Review of a minibinder against an archaeal CBS domain-containing protein

A loop arginine, able to pair through both its charge and its hydrogen-bonding groups, marked one end of the site on this archaeal CBS domain-containing protein. From there the site ran along helices of mixed nonpolar and charged residues.

Target sequence: MQIKDIMCDDVVSVSPDASVKEAAKKMRDGNCGTVAVIEDGRLVGMLNDRQIAVNVVAGGRNPSRVQVGEVMSKRLVTSTPEMDIIDAAKIMGKHHFRRLPVVDREHHLRGIVSICDLSRPLKEYTDSVLDELIRERPTRPARFGESQTMPQWMFA

Starting binder, 67 residues: MRRNERELIDELEKMKRKVEKRMKIVEERIKKNHGNGHQKKHLKYAMKKLKPLKKILKILLDILKSD

Predicted starting complex, target first:
């Protein structure tokens, strides 16, 4: 299972030249705590609500006058559309990230994957694997019009 | 912890318990294997499917719980 099969490709983004206020509005309107920072289609940073709270609000700075590029995270850990979801989960675990941006070879943003995005396809896959293994001894022929298939005793 | 995040943790824990329960059954059958090559291959295939699932579920739960 690859990241491109499960990622969210509708990513909330801002320019590095945008104000922090604009970024906060996009977080509010997108109901998300993180925005991608994009310049010429390329991912150049990430900014979350904690960084705004800590580095702008607690710093006494005016969110309308602070640019996203001044406060964004520039050291990026990313994934690719072709990456296996297990490897992506390992990266998230290593860095304690709940979200992982997905970029192509040219560093263009293709999407974001979150733990929440993993949960449904992972449930479906887990249930499918368990169903396959439970059916190892078929008791009747497969029936038409049902998603059930007669499981085989697997060779692997 | 947010309510939606609690629900996600509960869902992932439920999935992990299902995988672990199946793995215990498979492990017991491997331990009692009678040298049947076909049955042994099937049991090894089952573990090859279940081990990565357990690993990813554990990783995701660790992230969610670590605050």
């Amino acid at each position: 299972m690859q990241i491109k099969d499960i990622m969210c490709d509708d990513v909330v983004s801002v320019s590095p030249d945008a104000s922090v206020k604009e970024a906060a509005k996009k977080m509010r309107d997108g109901n998300c705590g993180t925005v991608a920072v994009i310049e010429d289609g390329r991912l150049v940073g990430m900014l979350n609500d904690r960084q705004i709270a800590v580095n702008v609000v607690a710093g006494g700075r005016n969110p309308s006058r602070v640019q996203v590029g001044e406060v964004m995270s520039k050291r990026l850990v990313t994934s690719t559309p072709e990456m296996d979801i297990i490897d992506a989960a390992k990266i998230m675990g290593k860095h304690h990230f709940r979200r992982l941006p997905v970029v192509d070879r040219e560093h263009h943003l293709r999407g974001i994957v979150s733990i929440c995005d993993l949960s449904r396809p992972l449930k479906e896959y887990t249930d499918s694997v368990l169903d396959e293994l439970i059916r190892e001894r078929p008791t009747r022929p497969a029936r038409f019009g049902e998603s059930q298939t007669m499981p085989q005793w697997m060779f692997a | 912890m947010r309510r939606n995040e609690r629900e996600l943790i509960d869902e992932l824990e439920k999935m992990k318990r299902k995988v672990e329960k199946r793995m215990k059954i498979v492990e017991e059958r491997i331990k009692k294997n009678h040298g049947n090559g076909h049955q042994k291959k099937h049991l090894k295939y089952a573990m090859k499917k279940l081990k990565p699932l357990k690993k990813i579920l554990k990783i995701l739960l660790d992230i969610l719980k670590s605050d």

All structures and outcomes here were computed, and none was measured in an experiment.

In the starting model, two binder helices lay against the site. Binder E5 formed a salt bridge with target R98, binder L60, I63 and L64 gathered around target I115, and binder Y45, A46 and L50 covered target L133. Throughout, residues numbered up to 67 are the binder's and higher numbers are the target's.

1. Per the model, L12F, R22Y and A46Q together probably boosted affinity over the starting design. On the first helix, L12 had only grazed target I115 and L122, whereas F12 rested against both and against S119. Y22 kept the arginine's contact with L130 and added L133 and I134, while Q46 stayed on L133. The rings plausibly covered these nonpolar patches better, although no mutation was tested alone. All three were carried forward.

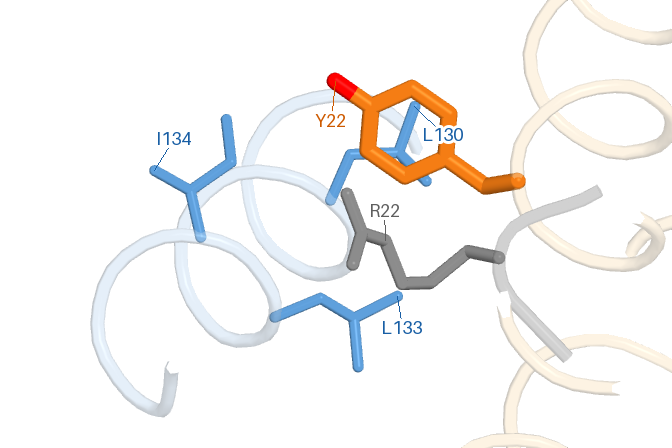
R22Y with the old side chain in gray, the new one in orange and target L130, L133 and I134 in blue. The close-ups each come from a single predicted structure, whose polar contacts are dashed; the text goes by what most predictions agree on, which may be fewer bonds.

2. Variant I56L/L60I behaved in the prediction as a weaker binder than the best design so far. On the second helix, position 56 kept target I86 and traded K90 for A89. L60 had sat firmly against A89 and I115, but I60 only brushed them. Moving a side-chain branch may have spoiled the fit even with size and hydrophobicity unchanged. Neither mutation was kept.

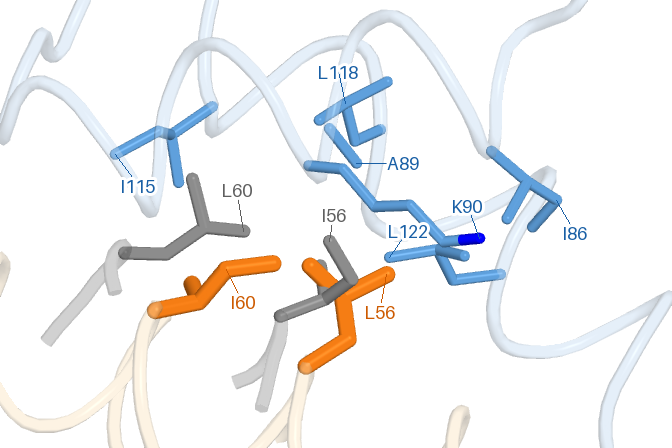
I56L and L60I among target I86, A89, K90 and I115.

3. With L50K and L53P, the binder was predicted to bind more weakly, and the pair was dropped. Position 50 left target L133 for V129 and a salt bridge with E132, while P53 still met Y125 and T126. The pose shifted, and binder Q46 also lost L133. A proline inside a helix and a charge at a nonpolar contact were both plausible causes.

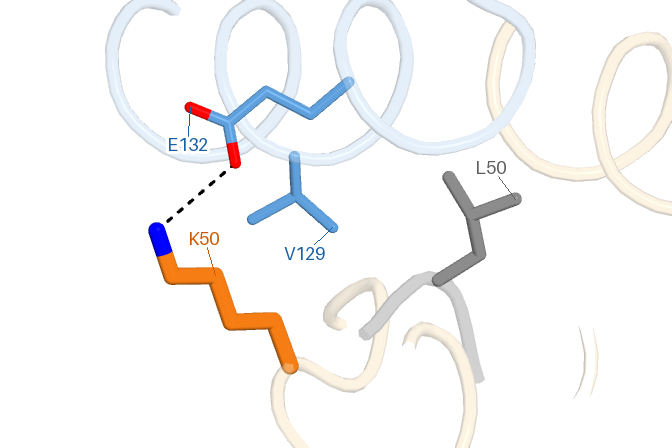
L50K near target V129 and E132, with the old binder laid onto the new pose.

4. The model indicated that F12M with L64I probably lowered affinity, so neither was retained. M12 made only glancing contact with target I115 and L122, where the ring had been well seated, and binder E11 lost its hydrogen bond to S119. I64 preserved the leucine's contact with I115 and its backbone hydrogen bond to R98, making the missing ring the likelier cause.

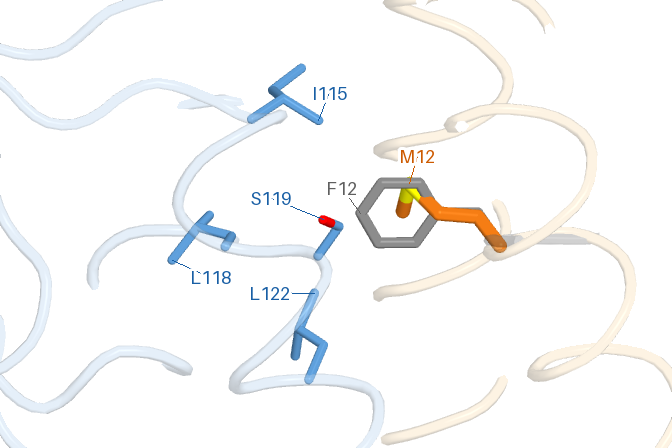
F12M facing target I115, L118, S119 and L122.

5. Variant E5I/L64I was modelled as about equivalent to the best design so far and was not adopted. I5 gave up the salt bridge to target R98 and found no stable partner, while I64 again kept the leucine's contacts. This suggested that the bridge was dispensable, and it strengthened the suspicion that F12M had caused the previous loss.

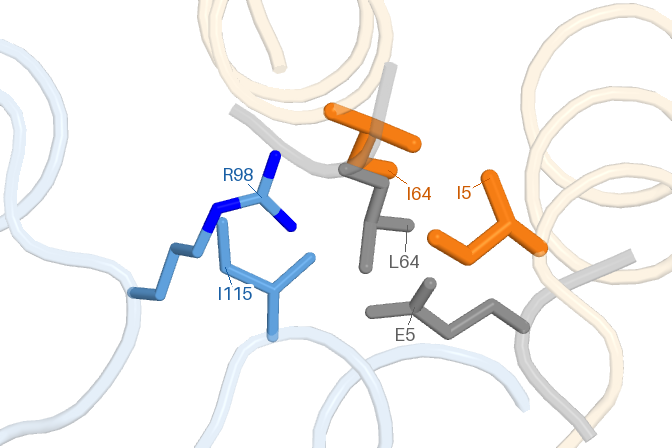
L64I and E5I beside target R98 and I115.

6. The binder carrying M15F, V19L and L53F was predicted to bind far more weakly and was discarded. M15 had lain against target S119, L122 and K123, V19 had skimmed T126, and L53 had met Y125 and T126. The variant could not be placed reliably, so there were no new contacts to interpret. Three larger side chains may have crowded the middle of the interface.

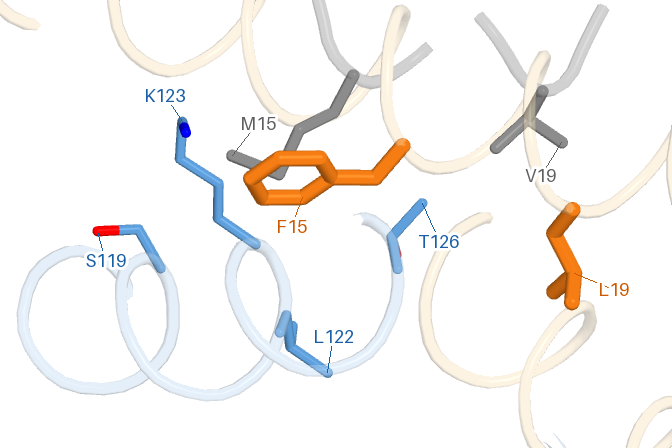
M15F and V19L with target S119, L122, K123 and T126.

7. Per the model, R29E with I59Q probably raised affinity. R29 had stood close to target R137, and glutamate removed that clash of positive charges without forming a lasting contact in this structure. Q59 lay against G93 as the isoleucine had. Elsewhere, binder K21, L60 and I63 gained W153, M92 and F97 respectively, although hydrogen bonds to E136 and R98 were lost. Relief of repulsion was a reasonable but unproven explanation. Both mutations were carried forward.

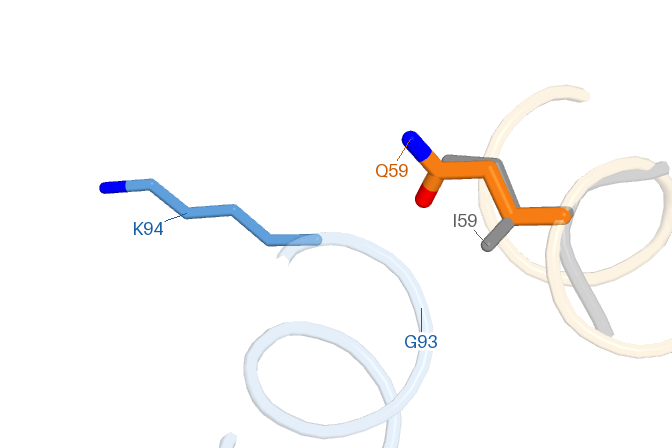
I59Q near target G93 and K94, with the old binder laid onto the new pose.

8. Variant M15F/L64F behaved as a compromised binder in the model and was set aside. F15 added target S119 to the methionine's L122 and K123, and F64 reached R98 as well as I115. However, binder I63 lost F97 and D67 no longer rested against R98. The extra bulk may have disturbed the fit along the target's loop.

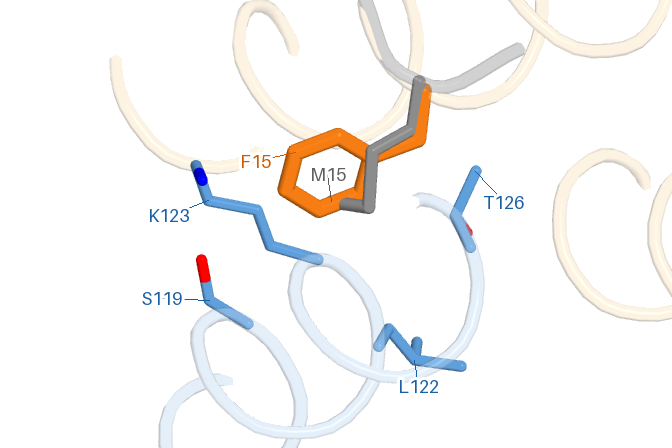
M15F opposite target S119, L122, K123 and T126.

9. With M15Y, Y22Q and I63T, predicted binding was about as strong as in the best design so far, which stayed in place. Q22 retained only target L130 from the tyrosine's broad patch. Meanwhile Y15 left L122 but hydrogen-bonded to S119, and T63 hydrogen-bonded to H96 while keeping F97 and I115. The new polar contacts may have offset the lost packing.

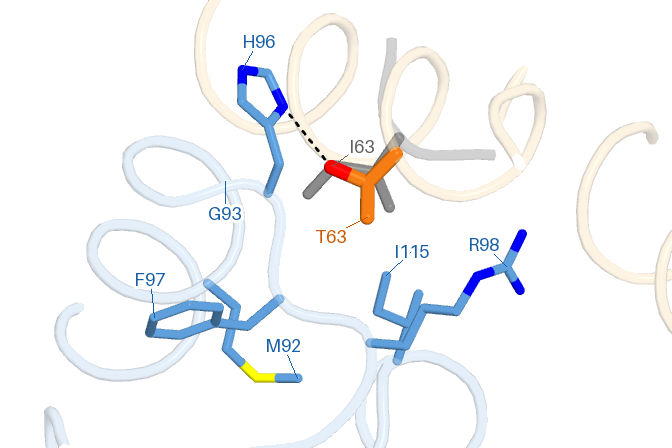
I63T among target H96, F97, R98 and I115.

10. According to the model, L8R, M15R and K18R probably lowered affinity, and none was kept. R8 stayed on target C116, and R18 preserved the salt bridge to D127 while adding packing against L130, M154 and A156. R15 exchanged L122 for T126 and remained beside K123, and binder D67 lost its salt bridge to R98. Placing a positive charge by K123 may have outweighed the added contacts.

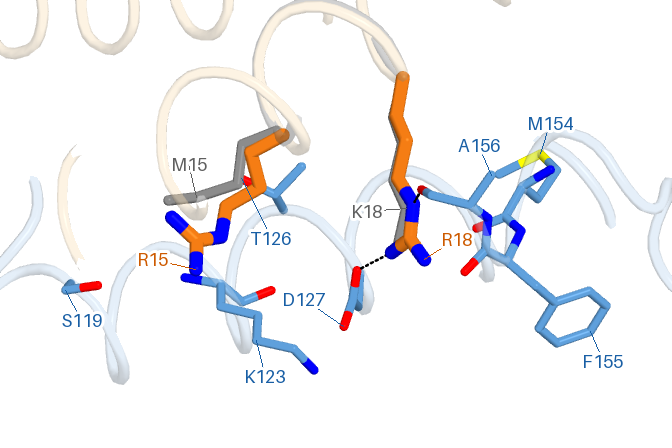
K18R and M15R with target K123, T126, D127, M154 and A156.

11. Variant H42Y/L53H behaved computationally much like the best design so far and was not taken up. Y42 kept target E136, reached R137 and hydrogen-bonded to the backbone of L133. H53 held the leucine's place on Y125 and T126 and added a hydrogen bond to T126. The cost of taking polar groups out of water may have cancelled these gains.

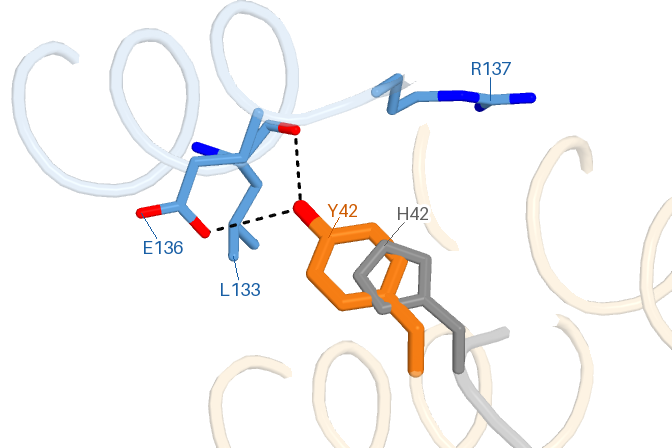
H42Y beside target L133, E136 and R137.

12. The binder with Y45W and Q59W was expected to bind about as strongly as the best design so far, so neither was retained. W45 settled on target L133, where the tyrosine had only skirted E136, and W59 extended from G93 to K94. Binder L60 and I63 lost M92 and F97, so the large rings apparently traded one set of contacts for another.

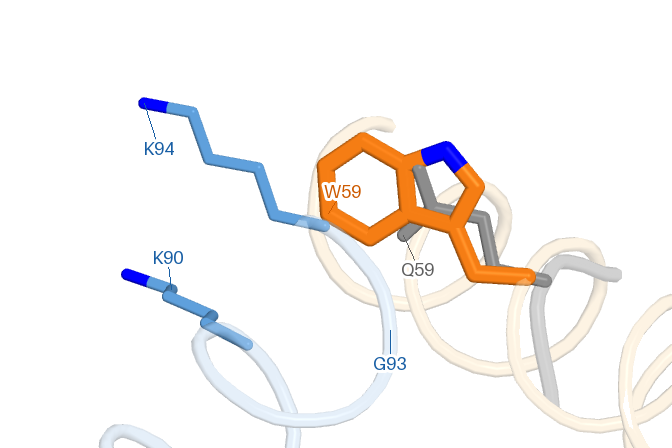
Q59W over target K90, G93 and K94.

13. Per the model, L8Q with L57Y probably left affinity about unchanged, and the pair was not kept. Q8 remained on target C116. L57 had scarcely reached T126, whereas Y57 lay against L122 and T126 and hydrogen-bonded to both, to L122 through its backbone. Binder M15 lost L122, hinting that the tyrosine partly displaced an existing contact.

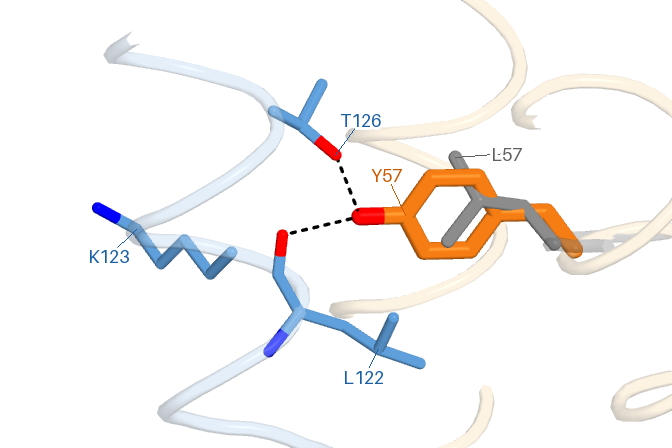
L57Y near target L122, K123 and T126.

14. Variant L8T/K49I behaved as an improved binder in the prediction, and both mutations were carried forward. T8 met target C116 as the leucine had. K49 had made only marginal contact with L133, while I49 packed against it. A nonpolar partner plausibly suited that leucine better, but the two mutations were not separated.

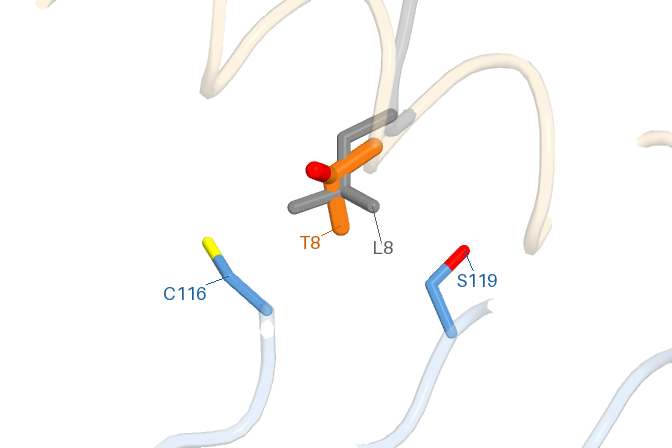
L8T beside target C116 and S119.

15. With M15E and L53T, the binder was computed to bind more weakly, and both were rejected. E15 kept target K123 but lost L122 and brought a negative charge near D127. The shorter T53 loosened on Y125 and T126 and no longer reached V129. Repulsion and thinner central packing could each have contributed.

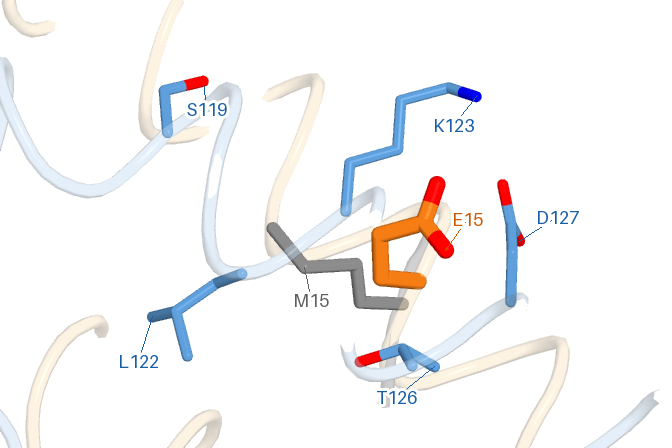
M15E with target L122, K123, T126 and D127.

16. The model suggested that E11Q with L57V made little difference to affinity, and neither was adopted. Q11 hydrogen-bonded to target S119, which the glutamate had only brushed. V57 touched L122 and T126 lightly, much as the leucine had touched T126, so there was probably little packing to lose.

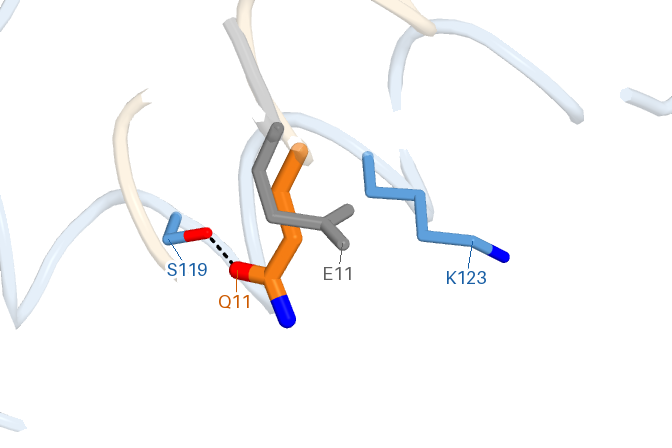
E11Q facing target S119 and K123.

The best design overall came from trial 14 and carried L8T, L12F, R22Y, R29E, A46Q, K49I and I59Q. It was predicted to bind far better than the start, with a confidently modelled interface in which binder E29 formed a salt bridge with target R137.

Final binder: MRRNERETIDEFEKMKRKVEKYMKIVEEEIKKNHGNGHQKKHLKYQMKILKPLKKILKQLLDILKSD

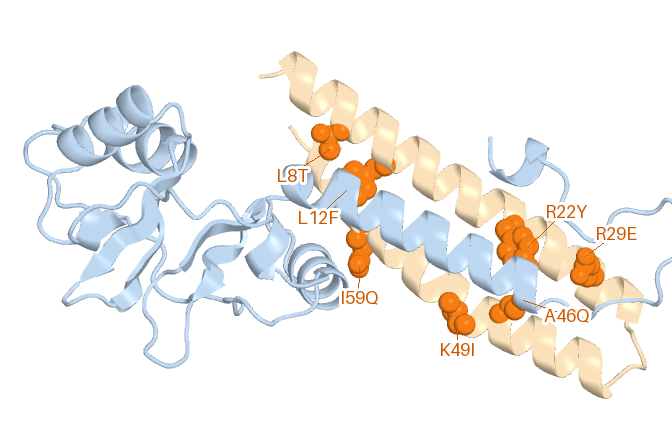
The final complex, with the target in pale blue, the binder in pale orange and side chains that differ from the start as orange spheres.

Because mutations always came in groups, the preferences at single positions remained inferences. The predictions favored a nonpolar face along both binder helices, with an aromatic ring at 12 against target I115 and L122, tyrosine at 22 over L130, L133 and I134, and aliphatic residues at 49 and 50 on L133. Methionine at 15 and leucine at 53 filled the middle, with tyrosine and histidine respectively tolerated in variants where they made hydrogen bonds. At the loop end, binder I56 met target A89 and K90, while binder L60, I63 and L64 surrounded I115.

Around that face, the predictions favored complementary charges, with an acid at 29 for target R137 and a base at 18 for D127. Binder positions 5, 11, 42, 45 and 57 accepted changes without clear benefit. The predictions disfavored variants that removed the ring at 12, put a charge or phenylalanine at 15, moved the branches at 56 and 60, charged position 50, or placed proline or threonine at 53. The largest predicted loss came from enlarging 15, 19 and 53 together.